Designing a nanobody against a dinitrogenase iron-molybdenum cofactor protein

How does a binder grip a surface where oily side chains lie among charged lysines? It must cover hydrocarbon without stranding polar groups away from water, on a site built from loops, strands and a stretch of helix. The target is a dinitrogenase iron-molybdenum cofactor protein from Eubacteriales, possibly a single domain of it. Every structure and change in binding here is computed, not measured.

The target sequence: MKVAVPSEGSNICTHFGHCESFTIAEVEDGKVLNKKVLDAPPHEPGLLPRLLAGEGVNVVIAGGMGSRAQDLFAQQNIKVISGASGPIDDALVAFIKGILKTGPNVCDH

The starting nanobody: QVQLQESGGGLVQAGGSLRVSCAASGRGISLFVMAWFRQAPGKEREFLAAMGYVGGTEYGDSVRGRFTISRDYAKNSVDLQLDGLRPEDTAVYYCAASDNYQLTRPEEEYDYWGQGTQVTVSS

Modelled complex:
């Protein structure tokens, strides 16, 4: 499966709507097979969910994400895990092991 | 909504092996934590094994090393291989699924259940 992580450098982006890039990791059999980084697309409603769906993404691991954005991902059959923080690689390993911990969703003002 | 249906139960001699299978319909299983439980007459339901989205596994202490959980994404199914069977393994075996991504043992954390398949181990 493919997992997308909104990224700031090597860390999970704290605000989904303002991240600089997205890391797409292909994961299988308890391993990360490969990773690639895509620049964040222009801010347009539904654009990012459609772009990630076109990449074959199944899951997004994000820091904060508003409910409208989560609905747009759900329309593309993409599961959102919100409230994640810290290094991208640690989150991917924890997700693969089924032990990823999350805090409260801090998005929406 | 996902619907779960177990199969592959039956009668087997002690020391034998059996493979039980859980077919899912309505939704794909790739975004579920899938688990197997069993319940012998007069006993509480016992956790056997769980598998996360991408291969993380957890086993109950009584079955570690004898039972193996696996997924077949093409068949949309989760299997439990039962090896070294003993008469005390006689039970109804249940498949369960959770929307959560974390591996978990308590049965109350699982939202979807099959009707079960009977496994009987003769001495």
């Amino acid at each position: 499966m493919k997992v997308a992580v909104p990224s700031e450098g090597s860390n999970i982006c704290t605000h989904f709507g303002h991240c600089e890039s997205f890391t797409i990791a292909e994961v299988e059999d308890g391993k990360v097979l490969n990773k690639k980084v895509l620049d964040a697309p222009p801010h347009e409603p539904g654009l990012l969910p459609r772009l990630l769906a076109g990449e074959g993404v199944n899951v997004v691991i994000a820091g904060g994400m508003g409910s409208r954005a989560q609905d747009l991902f759900a329309q593309q059959n993409i599961k959102v895990i919100s409230g994640a923080s810290g290094p991208i690689d640690d989150a991917l390993v924890a997700f693969i092991k089924g032990i990823l911990k999350t805090g409260p969703n801090v998005c929406d003002h | 909504q996902v619907q779960l249906q177990e199969s592959g139960g039956g009668l087997v001699q002690a020391g034998g092996s059996l493979r039980v299978s859980c077919a899912a319909s309505g939704r794909g299983i790739s975004l579920f934590v899938m688990a197997w439980f069993r319940q012998a007459p007069g006993k509480e339901r016992e956790f056997l094994a769980a598998m996360g989205y991408v291969g993380g596994t957890e086993y109950g202490d009584s079955v570690r090393g004898r039972f193996t959980i696996s997924r077949d994404y093409a068949k949309n199914s989760v299997d439990l291989q039962l090896d070294g069977l003993r008469p005390e393994d006689t039970a109804v075996y249940y498949c369960a699924a959770s929307d959560n991504y974390q591996l978990t043992r308590p049965e109350e954390e699982y939202d979807y259940w099959g009707q079960g398949t009977q496994v009987t181990v003769s001495s």

Numbering is sequential along each chain, not by an antibody scheme. The nanobody's binding loops are CDR1, CDR2 and CDR3. It begins with no reliably modelled pose, and each trial edits the running best.

1. Binder Tyr101, in CDR3, has no dependable contacts yet. After Tyr101→Arg, does predicted binding go down? Yes, it goes down. The pose remains uncertain, so contacts cannot tell us why.

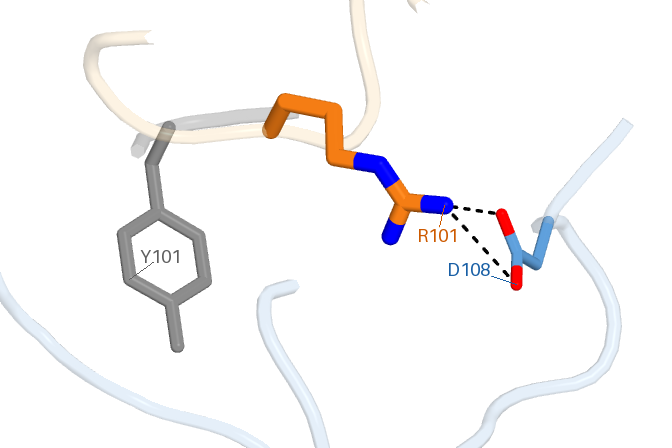
Tyr101→Arg near target Asp108, with the old binder laid onto the new pose, the old side chain gray, the new orange and target residues blue. Here and below, any dashes link polar atoms that lie close in one sampled model; only those that persist from model to model count as bonds in the text.

2. Binder Asn100 and Gln102, also in CDR3, likewise lack known partners. Would Asn100→Gly with Gln102→Arg impair recognition? No, predicted recognition improves, and both edits are carried forward. A pose emerges in which Gly100 grazes target Lys79 and Arg102 rests against target Leu100. Glycine may let the loop bend into place while arginine's long stem covers leucine, but their shares cannot be separated.

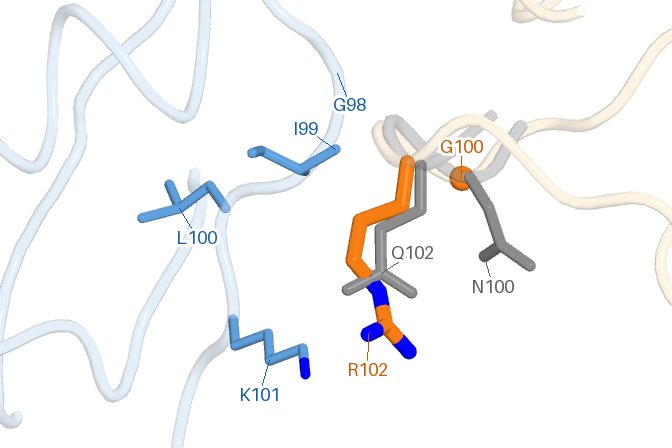
Asn100→Gly and Gln102→Arg beside target Gly98, Ile99, Leu100 and Lys101.

3. In CDR2, Tyr53 touches target Met1, Lys79 and Phe95, hydrogen-bonding to the lysine, and Val54 meets target Met1, Val27, Glu28 and Phe95. In CDR3, Tyr101 covers target Ile81 and Leu100 and hydrogen-bonds to Thr102, while Leu103 lies against target Gly98. Do Tyr53→Lys, Val54→Ala, Tyr101→Phe and Leu103→Gly together improve on the running best? No, they are a large predicted step backward. The pose becomes unreliable, perhaps because both loops lose contacts at once.

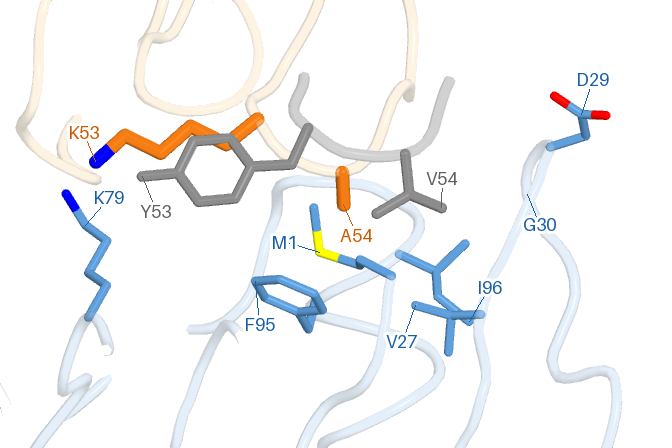
Tyr53→Lys and Val54→Ala on the earlier pose, near target Met1, Val27, Lys79 and Phe95.

4. In CDR1, Ser30 brushes target Met1 and Leu31 presses against it. Tyr53 and Leu103 sit at target Phe95 and Gly98. Do Ser30→Tyr, Leu31→Gln, Tyr53→Val and Leu103→Tyr raise, lower or preserve binding? They lower predicted binding sharply, leaving no trustworthy pose. With all three loops altered, no single edit can be blamed.

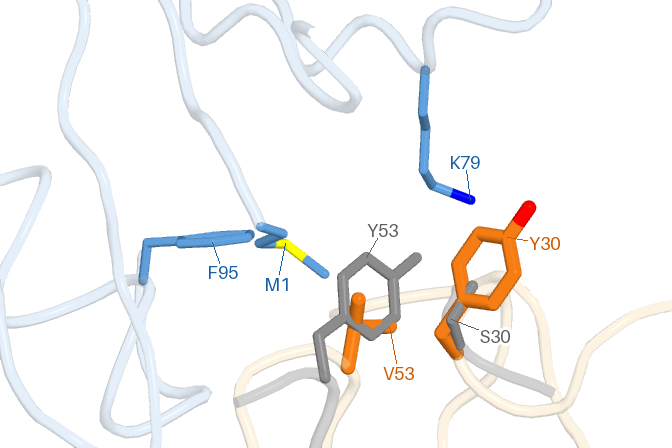
Tyr53→Val and Ser30→Tyr on the earlier pose, near target Met1, Lys79 and Phe95.

5. Binder Leu31 and Tyr53 share target Met1, the backbone of Asp99 hydrogen-bonds to target Lys79, and Arg102 meets target Leu100. Assume Leu31→Met, Tyr53→Glu, Asp99→Trp and Arg102→Met: is binding predicted to drop? Yes, steeply, and the pose is uncertain. Glutamate might suit a lysine, but its charge could be costly beside target Phe95, and the other edits may contribute.

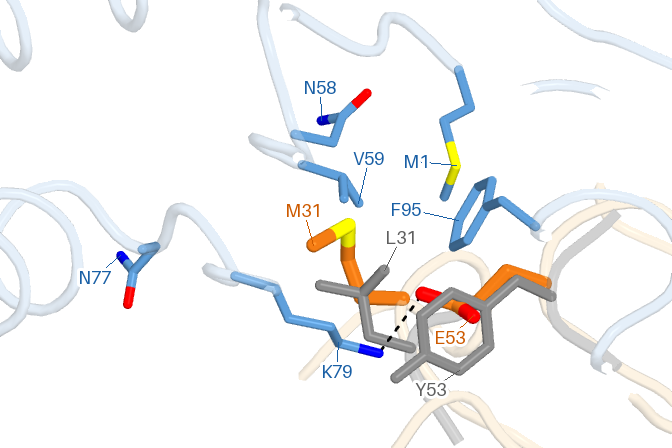
Tyr53→Glu and Leu31→Met near target Met1, Asn77, Lys79 and Phe95.

6. Binder Gly28, in CDR1, makes no lasting contact. After Gly28→Pro, does predicted binding go down? Yes, a long way, and no clear pose remains. Lost contacts cannot explain this. Proline restricts the backbone and may favor a loop shape that fits poorly with the rest of this design.

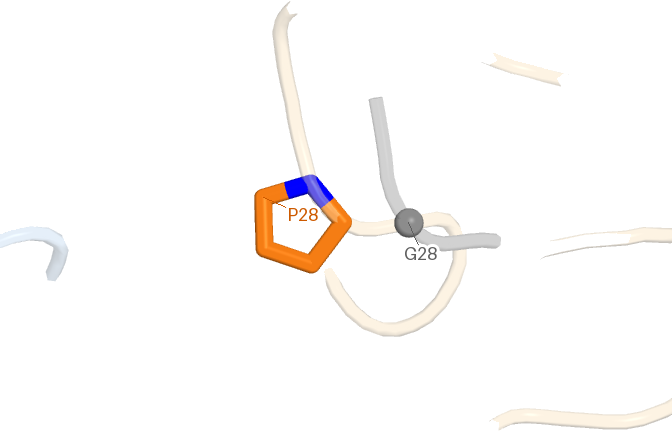
Gly28→Pro, with no target residue close enough to draw.

7. Binder Tyr53 and Tyr101 hydrogen-bond to target Lys79 and Thr102 respectively, Arg102 touches target Leu100, and Tyr110, in CDR3, has no steady partner. Would Tyr53→Leu, Tyr101→His, Arg102→Gln and Tyr110→Phe impair recognition? No, predicted recognition stays about steady, and the running best stands. Leu53 still covers target Lys79 and Phe95 but loses the hydrogen bond and Met1. His101 and Gln102 both bond to the backbone of target Leu100, and Leu31's backbone bonds to target Lys79. Gains and losses may cancel.

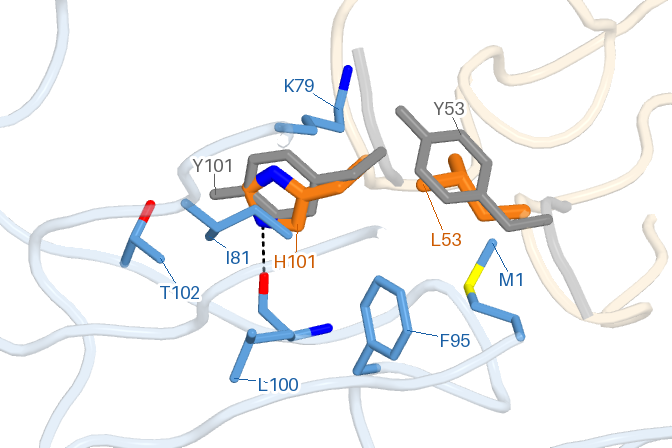
Tyr101→His and Tyr53→Leu among target Lys79, Ile81, Phe95, Leu100 and Thr102.

8. Binder Ser30 and Gly100 lightly touch target Met1 and Lys79, while Arg102 and Leu103 meet target Leu100 and Gly98. Are Ser30→Pro, Gly100→Ala, Arg102→Tyr and Leu103→Tyr together an improvement? No, the prediction is far worse, with no settled pose. Stiffer backbones or bulky neighboring rings could each disturb the fit.

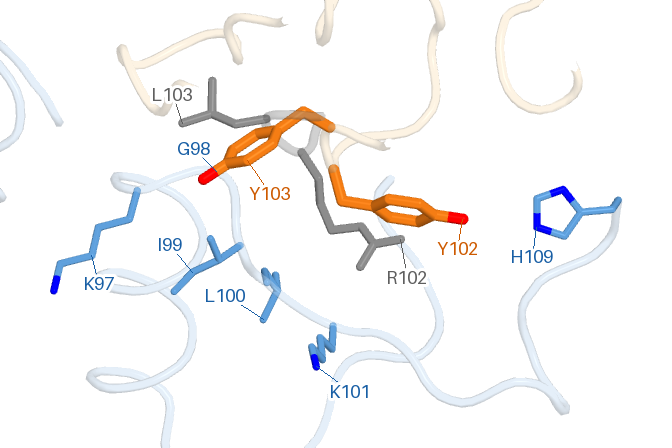
Arg102→Tyr and Leu103→Tyr beside target Gly98, Ile99 and Leu100.

9. Binder Val54 nestles among target Met1, Val27, Glu28 and Phe95, with a backbone hydrogen bond to Gly30. Does Val54→Ala alone raise, lower or preserve binding? It lowers predicted binding and leaves the pose in doubt. In this arrangement of the loops, alanine probably fills too little of the oily patch.

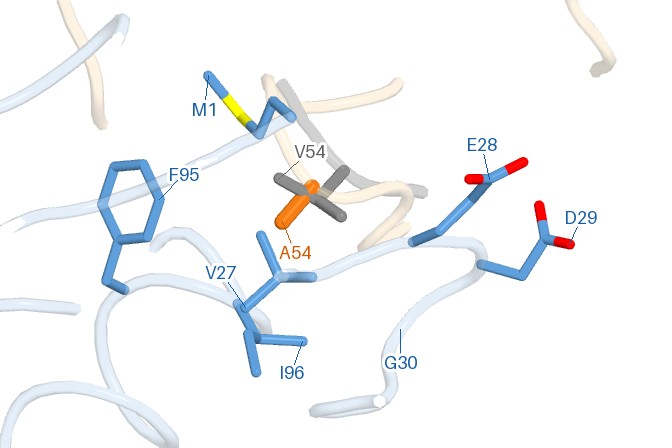
Val54→Ala near target Met1, Val27, Glu28 and Phe95.

10. Binder Tyr101 covers target Ile81 and Leu100, and Leu103 pairs backbones with target Gly98. Assume Tyr101→Arg and Leu103→Tyr: is binding predicted to drop? Yes, heavily, with no dependable pose. Arginine at 101 also fares poorly in trial 1, so a long charged chain may be a poor substitute for a ring, though Tyr103 could share the blame.

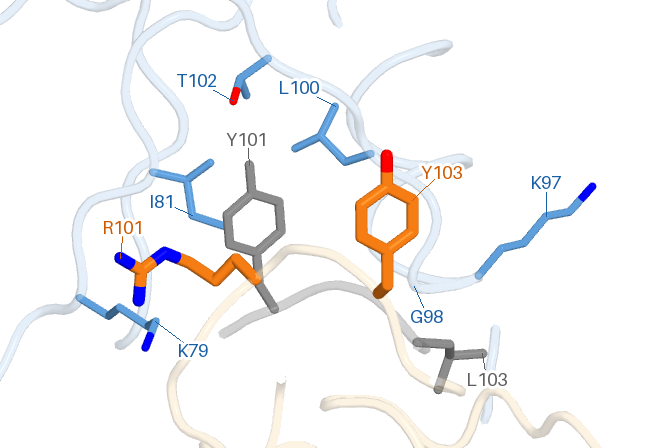
Tyr101→Arg and Leu103→Tyr on the earlier pose, near target Ile81, Gly98 and Leu100.

11. Take the same binder residues, Tyr101 over target Ile81 and Leu103 against target Gly98. After Tyr101→Thr and Leu103→Asp, does predicted binding go down? Yes, greatly, and the pose is unresolved. Threonine may be too short, and aspartate may be repelled by nearby backbone oxygens.

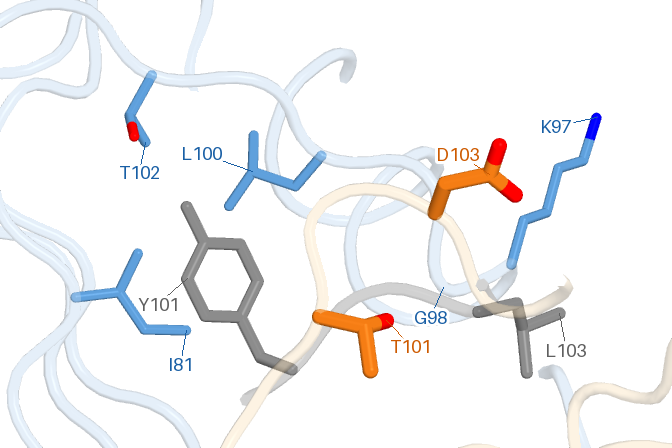
Tyr101→Thr and Leu103→Asp on the earlier pose, near target Ile81, Gly98 and Leu100.

12. Binder Val54 lies against target Met1, Val27 and Phe95. Would Val54→Asn impair recognition? Yes, predicted recognition suffers badly, and no pose is convincing. Asparagine is close to valine in size yet loses more than alanine does, suggesting that this spot resists a polar amide.

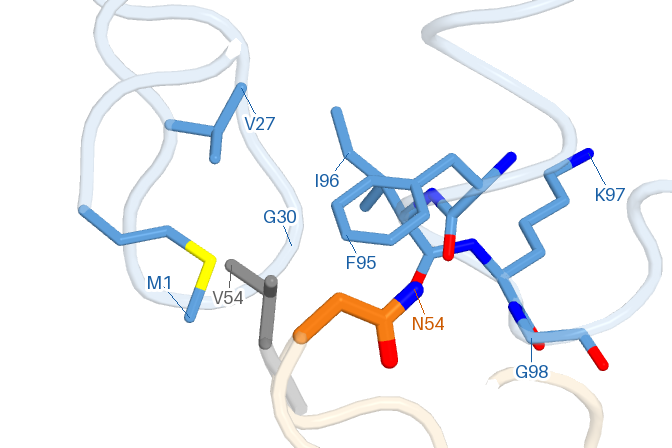
Val54→Asn on the earlier pose, near target Met1, Val27, Phe95 and Ile96.

13. Binder Ser30 skims target Met1, and Arg102 leans on target Leu100. Is Ser30→Leu with Arg102→Gln an improvement? No, it is a predicted step backward, without a reliable pose. Gln102 is compatible with a pose in trial 7, so either Leu30 or the different neighbors may be responsible.

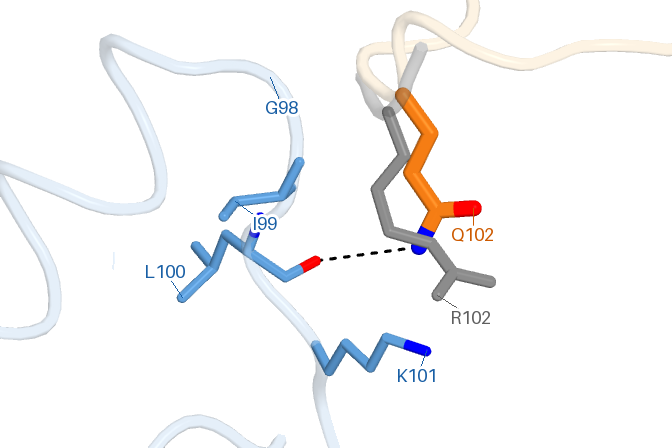
Arg102→Gln beside target Gly98, Ile99, Leu100 and Lys101.

14. Binder Tyr101 spans target Ile81 and Leu100 and hydrogen-bonds to Thr102. Does Tyr101→His alone raise, lower or preserve binding? It raises predicted binding greatly and joins the running best. Histidine keeps both nonpolar contacts but bonds to the backbone of target Leu100 instead. The smaller ring seems to place its polar group better, a benefit that the other edits in trial 7 probably offset.

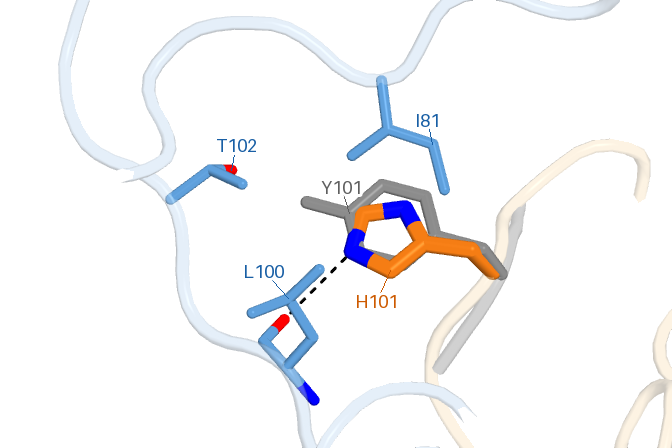
Tyr101→His among target Ile81, Leu100 and Thr102.

15. Binder Leu103 touches target Gly98, and their backbones share a hydrogen bond. Assume Leu103→Gly: is binding predicted to drop? Yes, severely, and the pose is no longer clear. Glycine could make the same bond, so leucine probably helps through packing or by steadying the loop.

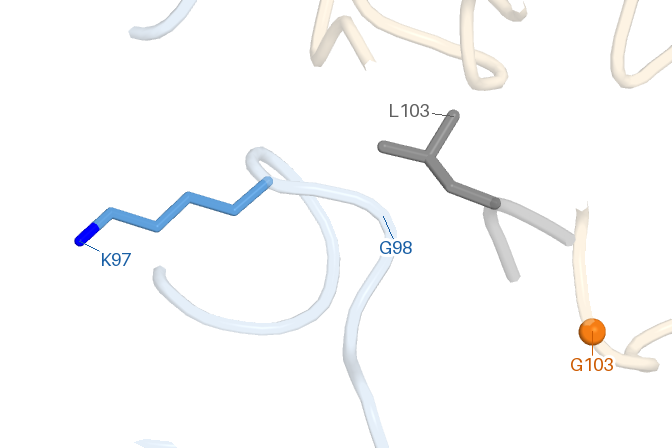
Leu103→Gly on the earlier pose, beside target Lys97 and Gly98.

16. Binder Gly28 has no steady partner, and Tyr53 meets target Met1, Lys79 and Phe95. Val54 now touches target Met1, Val27, Glu28 and Ile96, while Gly56, also in CDR2, grazes target Ile96 and Lys97. After Gly28→Pro, Tyr53→Leu, Val54→Ala and Gly56→Ala, does predicted binding go down? No, it goes far up, and all four are kept. Pro28 reaches target Asn77, Leu53 covers Lys79 and Phe95, Ala54 meets Phe95 and Ile96, and Ala56 rests on Lys97. Binder Leu31 leaves target Met1 for Lys79, Arg102 gains target Ile99, and Leu103 loses its packing on Gly98. Pro28 and Ala54 each hurt alone on an earlier design, so their value seems to depend on context, perhaps a joint shift of the loops away from target Met1. No one edit can take the credit.

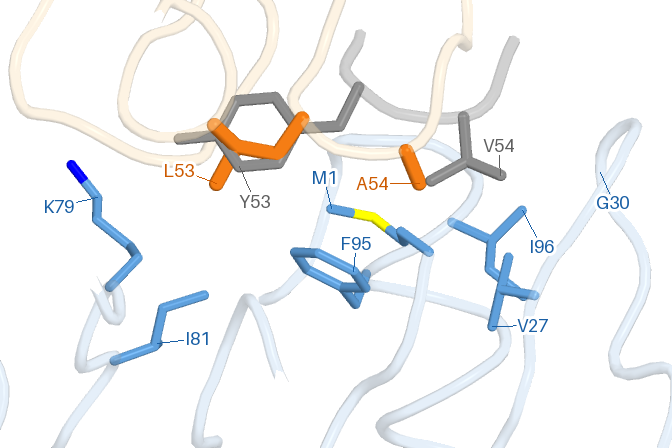
Val54→Ala and Tyr53→Leu near target Met1, Lys79, Phe95 and Ile96.

This design is the overall best, with a confident modelled interface and far better predicted binding than the start: QVQLQESGGGLVQAGGSLRVSCAASGRPISLFVMAWFRQAPGKEREFLAAMGLAGATEYGDSVRGRFTISRDYAKNSVDLQLDGLRPEDTAVYYCAASDGHRLTRPEEEYDYWGQGTQVTVSS

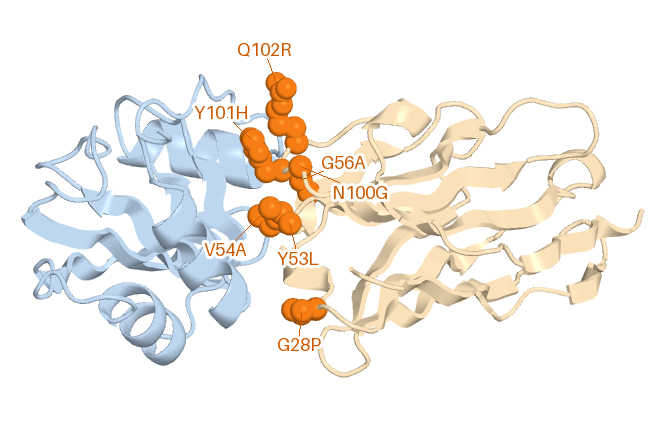
The final complex, with the target pale blue, the binder pale orange and side chains that differ from the start as orange spheres.

What does this target want? The predictions favor backbone hydrogen bonds surrounded by compact packing. Binder Leu31, Asp99 and Gly100 all offer their backbones to target Lys79, and Leu103 pairs with target Gly98. The clearest single gain is histidine at binder position 101, a small ring that covers target Ile81 and Leu100 while bonding to the latter's backbone. Binder Arg102 supplies a long side chain against target Ile99. In CDR2, the predictions favor modest nonpolar residues, Leu53, Ala54 and Ala56, along the target helix from Phe95 to Lys97, with Pro28 of CDR1 at target Asn77.

They disfavor asparagine at binder position 54, arginine at 101 and glycine at 103. Charge at 53, and tyrosine or aspartate at 103, also look unpromising, though these appear only alongside other edits. Pro28 and Ala54 are favored only as part of their combination, so judge each edit in the design that will carry it.